A helical minibinder against a CheW-like protein from Nitrospirota

The starting design was a 73-residue minibinder that laid its first and third helices across the strands and loops of its target, a CheW-like domain-containing protein from Nitrospirota. All structures and outcomes described here were computed predictions, and none was confirmed by experiment.

Target sequence: MLTEGEEIGRGEDRREMDVEAPEDQKNRRVATADRRHENNRQYATFFLDTHYLGVEVENVQEVFTAKAMTPVPLSDPMIAGLINLRGHIIMTIDLRRRLGFDDRPPEDEVMSIVVRTSDGPVNLLVDRIGDVIEVRPDLFESSPPTLESRLKASIDGVYKLEDSLLLALNTELASEVI

Starting binder sequence: MSKKKEMYQEPLFKFFKILRKFPGKDPEELIKPLLEFIKEFKEENKGDPDAEEVIELLEEIIEIIIPLWNEDQ

The two are predicted to dock like this:
């Protein structure tokens, strides 16, 4: 279940409150095998500061509490380092830095989401893990013009949910660290 | 971004792209394509002192990867 409350921040100014799927959101399951469900997408969701983002579940390889990383000398600060994950040397990207957010407080716990890309897996550092959710394609919209340019450049668009705005991260673009 | 970081940006990107595509089977198989990249970069940039600094950085990164690979015990 998608967690709510403080985890759903200020994205768009629509519905800032998070609620579990209430009874009035009860979909049209009764109507038949709704073809809308055949095209629905599943997102693994997470938070960066007050923003609610997601990547398609099919691209997620692992989720875990972030591990110590081996630094890379003279690399861009958005490259947090390298990890060895079951024999694979994986580059770690600090998504806050990649997308133009301020650094998180140093005492905060950090989560890792390892995602597949066309150039191999990459480890993304995020603030918190959200629920896996299913979204209807007809809720998808182009990025709001008020999003900051680095963030807007790395998302495919947004899903307007009942109480929040889900930013669909483009993992290929986000993993381009130049 | 500092001028020095800009000088490293594209070669580092290409180097990490090779690293990311490595299937993770044999450390020698990981190191070989990285060394080939450095060799080609050196030949393409012969005589450029800025390129020599980039080469030293890439070689240092290889030295970091080798022990990290062995941590999987």
């Amino acid at each position: 279940m998608l967690t709510e409350g403080e985890e759903i921040g200020r994205g768009e100014d629509r519905r800032e409150m998070d609620v579990e799927a209430p009874e009035d959101q009860k979909n049209r399951r009764v109507a038949t095998a709704d073809r809308r469900h055949e095209n629905n997408r599943q997102y693994a969701t997470f938070f960066l500061d007050t923003h609610y983002l997601g990547v398609e579940v099919e691209n997620v390889q692992e989720v875990f509490t972030a591990k110590a990383m081996t630094p890379v000398p003279l690399s861009d600060p958005m490259i947090a380092g390298l990890i060895n994950l079951r024999g694979h040397i994986i580059m770690t990207i600090d998504l806050r830095r990649r997308l133009g957010f301020d650094d998180r407080p140093p005492e905060d716990e950090v989560m890792s989401i390892v995602v597949r890309t066309s150039d191999g897996p990459v480890n993304l550092l995020v603030d918190r893990i959200g629920d896996v959710i299913e979204v209807r394609p007809d809720l998808f919209e182009s990025s709001p013009p008020t999003l900051e340019s680095r963030l807007k450049a790395s998302i495919d668009g947004v899903y307007k949910l009942e109480d929040s705005l889900l930013l669909a991260l483009n993992t290929e673009l986000a993993s381009e660290v130049i | 971004m500092s001028k020095k970081k800009e000088m490293y940006q594209e070669p580092l990107f290409k180097f990490f792209k090779i690293l990311r595509k490595f299937p993770g089977k044999d450390p020698e198989e990981l190191i070989k394509p990285l060394l080939e990249f450095i060799k080609e970069f050196k030949e393409e940039n012969k005589g450029d002192p800025d390129a020599e600094e980039v080469i030293e950085l890439l070689e240092e990164i290889i030295e970091i990867i080798i022990p990290l690979w062995n941590e999987d015990q």

On the binder's first helix, F16 and L19 covered a nonpolar surface formed by target V72, I79, L82, I89 and M91, while binder K17, R20 and K21 gathered around target D119. The third helix ran from the target loop bearing P73 toward target N84. Each candidate carried a few swaps in the binder and was compared with the baseline, the best design up to that point.

The first candidate was K5W+R20D. K5 only grazed target P77, whereas R20 lay against target M91 and D119 and hydrogen-bonded to T117 and S175. The candidate came out far behind in the prediction. It could not be placed reliably on the target, so its contacts were unknown. A short acidic side chain probably could not reach arginine's partners and was repelled by target D119, although the tryptophan may also have contributed.

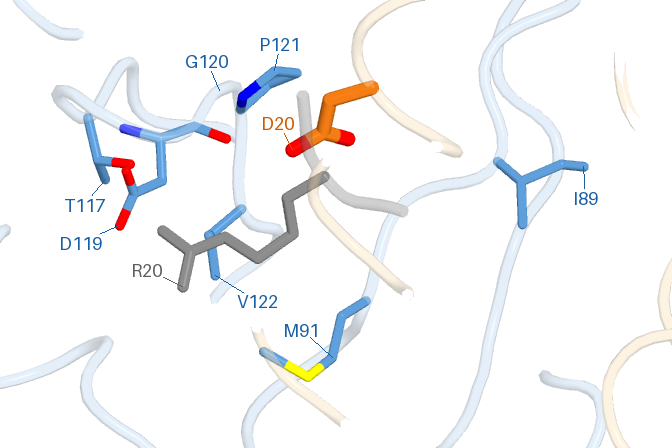
R20D is shown near target M91, T117 and D119, with the old side chain gray, the new one orange and target residues blue. Each close-up shows one of several predicted models, with close polar atoms joined by dashes; only those that persist from model to model count as bonds in the text.

In Q9E+I61E, the swaps replaced a first-helix glutamine resting on target I178 and a third-helix isoleucine resting on target V72. This pair fell behind the baseline and had no dependable binding geometry. Pressing a charge against valine was a plausible cost, but the two glutamates were not tested separately.

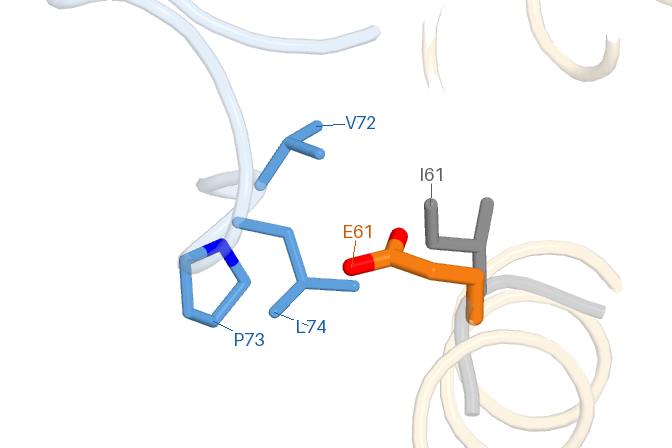
I61E is shown beside target V72, P73 and L74.

Next came K21R+L68Q+E71D. K21 formed a salt bridge with target D119, and E71 brushed target N84. L68, late in the third helix, nestled among target L82, I83, N84 and I89, with a backbone hydrogen bond to N84. The prediction put the candidate behind and left its placement uncertain. Since the other swaps conserved charge, the likeliest cause was the polar glutamine in a largely nonpolar site.

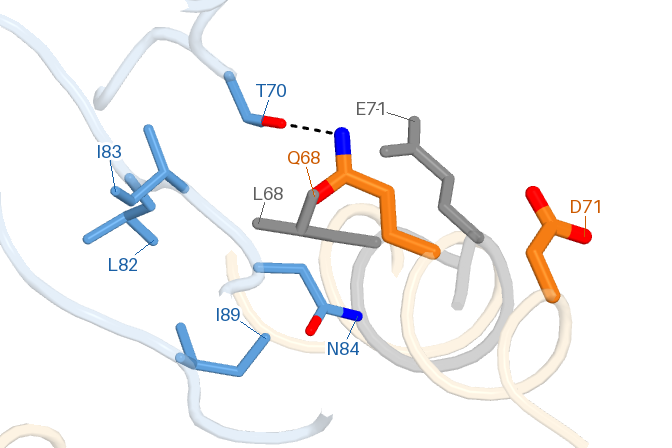
L68Q and E71D are shown with target L82, N84 and I89.

F16Y+G24A added a hydroxyl to the ring that covered target V72, I79 and M91, and a methyl to a loop glycine at the fringe of target G87 and H88. It came out level and was not kept. Tyrosine held target I79 and M91 but lost V72, alanine stayed peripheral, and binder P23 settled against target H88. Both additions appeared to be tolerated without net benefit.

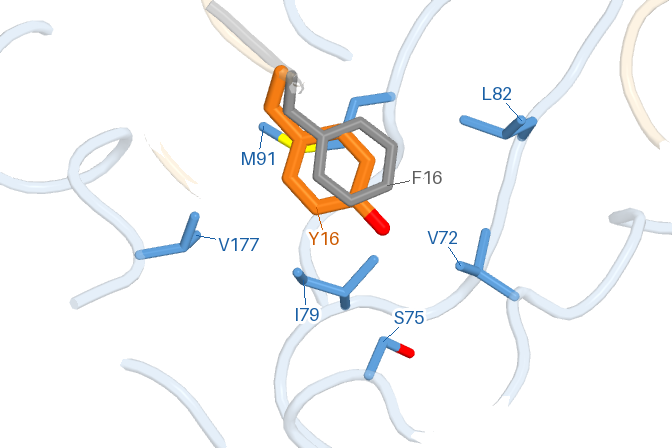
F16Y is shown among target V72, I79 and M91.

K21A+L68K+D72N altered the lysine paired with target D119, the leucine on target L82 and I89, and a tail aspartate touching target N84. The result lay far behind, with no trustworthy placement. Losing a salt bridge and putting a charge on a nonpolar patch could both have hurt.

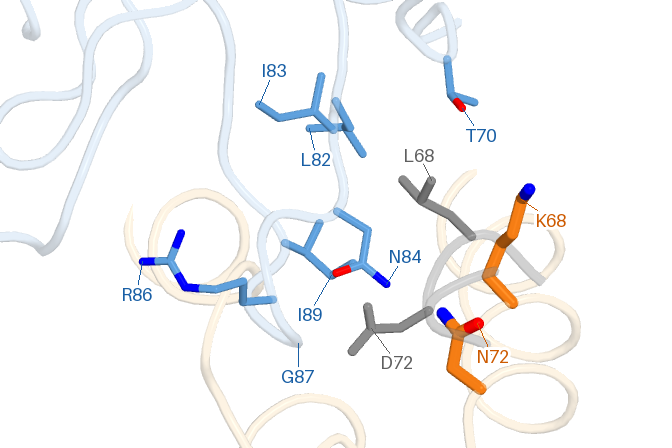
L68K and D72N, laid onto the earlier design's pose, are shown near target L82, N84 and I89.

E60D+L68M shortened a third-helix glutamate lying on target P73 and replaced the same leucine. This candidate drew level, and the baseline stood. D60 made no lasting contact, while M68 kept the leucine's partners and added target T70. Binder W69 lost its backbone hydrogen bond to target N84. Methionine, flexible and nonpolar, seemed an adequate substitute for leucine.

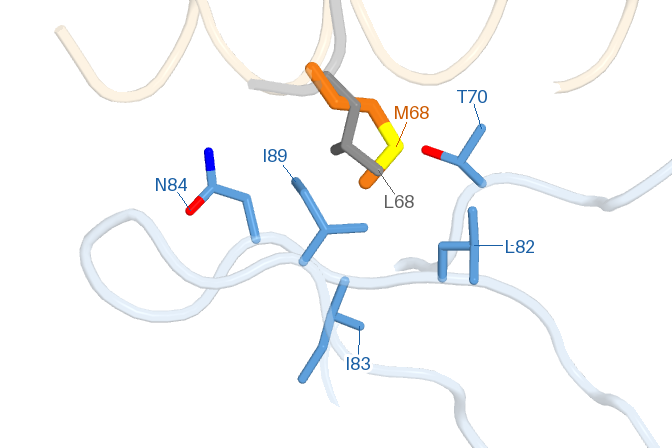
L68M is shown with target T70, L82, N84 and I89.

Q9R+W69F changed the glutamine on target I178 and the tryptophan ending the third helix, which leaned on target I89 and bonded through its backbone to N84. It came out ahead in the prediction and became the baseline. R9 and F69 still touched target I178 and I89, respectively, but the backbone bond disappeared, as did the packing of binder L68 on target N84. These contacts did not explain the gain, and neither swap could be credited alone.

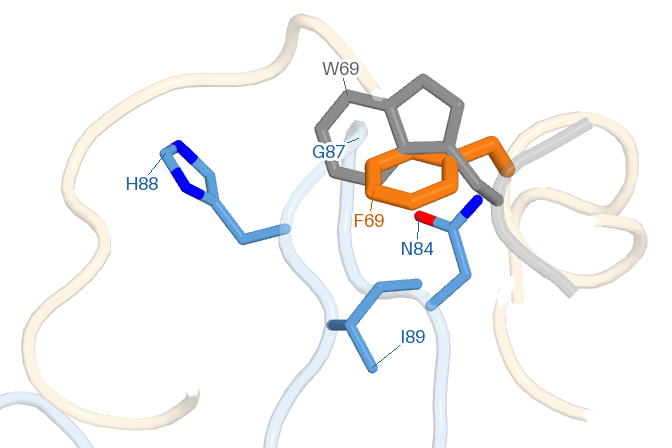
W69F is shown beside target N84, H88 and I89.

L19H+L68F replaced two leucines that approached target L82 and I89 from different helices. The candidate finished far behind the new baseline, and its position on the target was unresolved. Histidine may have been too polar for this shared patch, phenylalanine too bulky and rigid, or both.

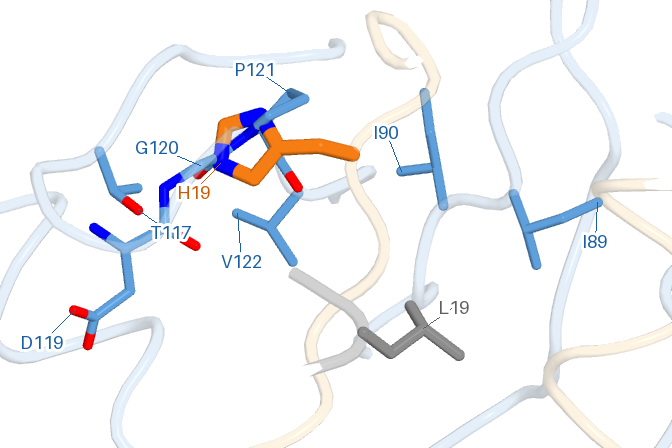
L19H, laid onto the earlier design's pose, is shown with target I89, I90 and P121.

K21R+F22N+P23T rewrote the end of the first helix and the start of the following loop. K21 paired with target D119, F22 had no stable target partner, and P23 skimmed target H88. The prediction placed this candidate ahead, and all three swaps were carried forward. T23 hydrogen-bonded to the backbone of target I89, M91 and P121 and rested on G120. R21 touched target D119 without the salt bridge, and N22 stayed out of contact. Threonine offered the most likely explanation, because it can donate hydrogen bonds where proline cannot, though it was never tested alone.

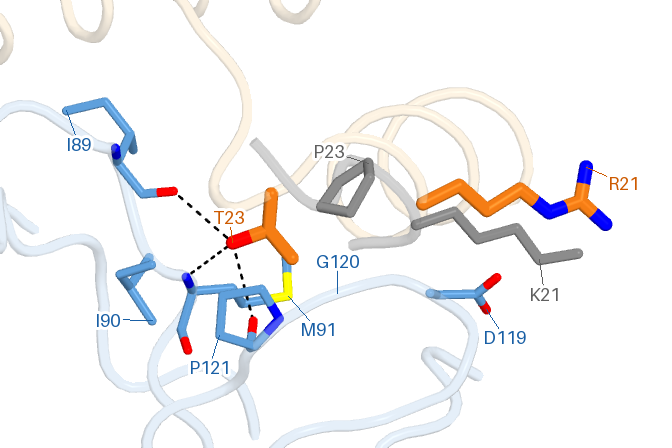
P23T and K21R are shown near target I89, M91, D119 and P121, with the old binder laid onto the new pose.

F16Y+I61L involved the phenylalanine, by then against target V72, L74, S75 and I79, and the isoleucine on target V72. It came out about even, leaving the baseline in place. Tyrosine gave up target L74 and hydrogen-bonded to the backbone of P73, while leucine touched target V72 and P73. The new bond may only have repaid the cost of taking a hydroxyl out of water.

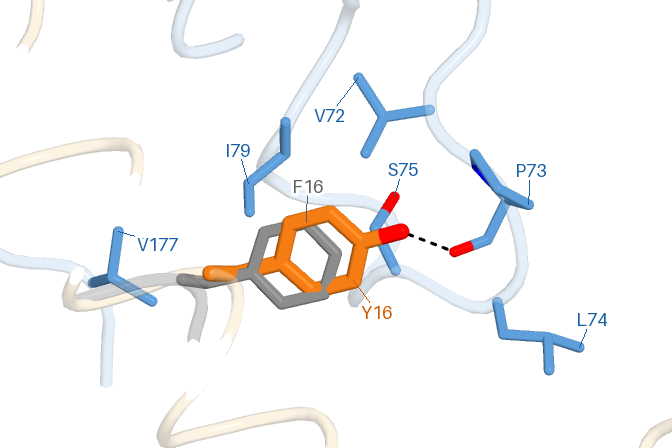
F16Y is shown with target V72, P73, S75 and I79.

In L30Q+I64V, the original residues were a second-helix leucine on target I89 and a third-helix isoleucine on target P73. The pair came out behind. Valine kept target P73 and added T70, but glutamine scarcely reached target I89, and several first-helix contacts shifted. Thinner nonpolar cover over target I89 was a reasonable explanation.

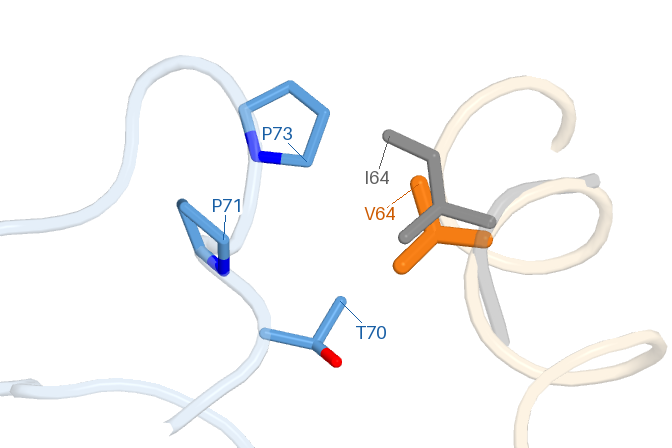
I64V is shown beside target T70, P71 and P73.

F16L+E71S exchanged the ring lying on target V72, L74, S75 and I79, together with a tail glutamate in glancing contact with target T70 and N84. This candidate moved ahead in the prediction and became the baseline. Leucine retained only target S75 and I79, S71 made a backbone hydrogen bond to target N84, and binder I61 gained target P73. An aromatic ring was evidently dispensable at binder position 16. The gain could have come from easier seating of the helices, the new tail bond, or both.

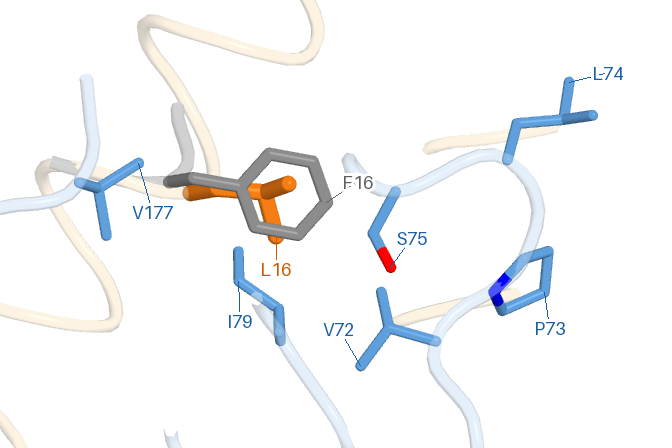
F16L is shown among target V72, L74, S75 and I79.

G24D+V54I changed a loop glycine, by then joined to target I89 by a hydrogen bond between backbones, and a third-helix valine with no lasting target contact. It ended up behind. Aspartate touched and hydrogen-bonded to target H88, but the bond to I89 was gone. Glycine probably allowed a backbone pairing worth more than the side-chain bond that replaced it.

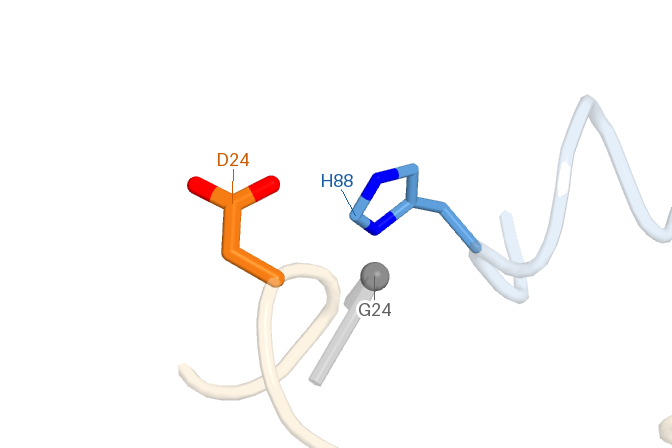
G24D is shown beside target H88, with the old binder laid onto the new pose.

R20M+I65V replaced an isoleucine on target L82 and the arginine that lay along target M91 and V177, bonding to T117, S175 and the backbones of D119 and S175. The prediction put it far behind. Methionine rested on target M91 and D119 but made none of those bonds, and valine hardly reached target L82. The loss of arginine's polar head seemed the greater cost.

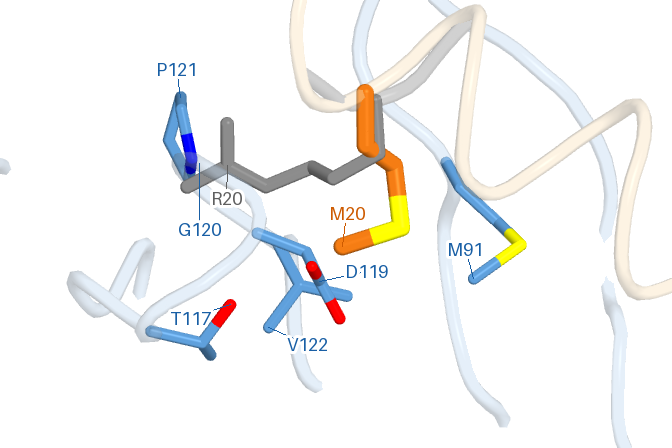
R20M is shown near target M91, T117 and D119, with the old binder laid onto the new pose.

R20M+G24D combined swaps at that arginine and at the glycine paired with target I89. It came out far behind. Methionine again made no hydrogen bonds, and this time aspartate merely grazed target H88. Every candidate lacking R20 had suffered a large setback, which pointed to its hydrogen-bond network, although each carried a second swap.

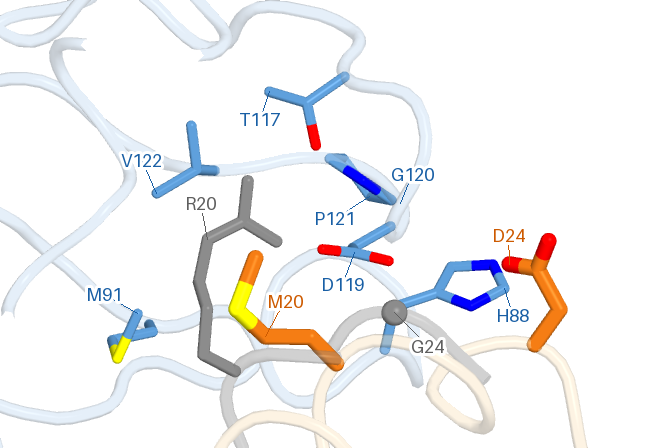
R20M and G24D are shown with target H88, M91, T117 and D119.

The best design was therefore the baseline established by F16L+E71S, which differed from the start by Q9R+F16L+K21R+F22N+P23T+W69F+E71S. It came out far ahead of the starting design in the prediction, with a confidently modelled interface.

Final binder sequence: MSKKKEMYREPLFKFLKILRRNTGKDPEELIKPLLEFIKEFKEENKGDPDAEEVIELLEEIIEIIIPLFNSDQ

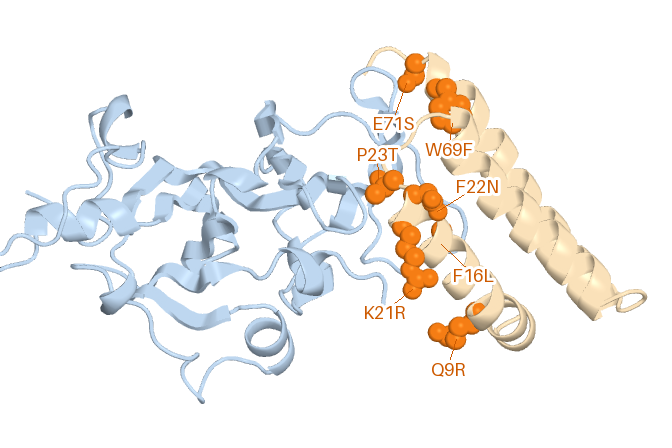
The whole final complex is shown with the target pale blue, the binder pale orange and the side chains that differ from the start as orange spheres.

Against this target, the predictions favored a nonpolar core edged with well-placed hydrogen bonds. Binder L19, L30, I65, L68 and F69 covered the target strands around L82 and I89, while binder L57, I61 and I64 lined the target loop around P73. Binder position 68 suited leucine or methionine, and position 16 accepted an aromatic ring or leucine, with leucine in the best design. At the polar edge, the favored binder residues were arginine at 20 to reach target T117 and S175, threonine at 23 and glycine at 24 to engage the target backbone around I89, and a tail whose backbone could bond to target N84. The salt bridge from binder position 21 appeared dispensable. With the caution that swaps were always tested in groups, the predictions argued against replacing R20, placing aspartate at 24, introducing polar or charged side chains at 19, 30, 61 or 68, and possibly putting a bulky ring at 68.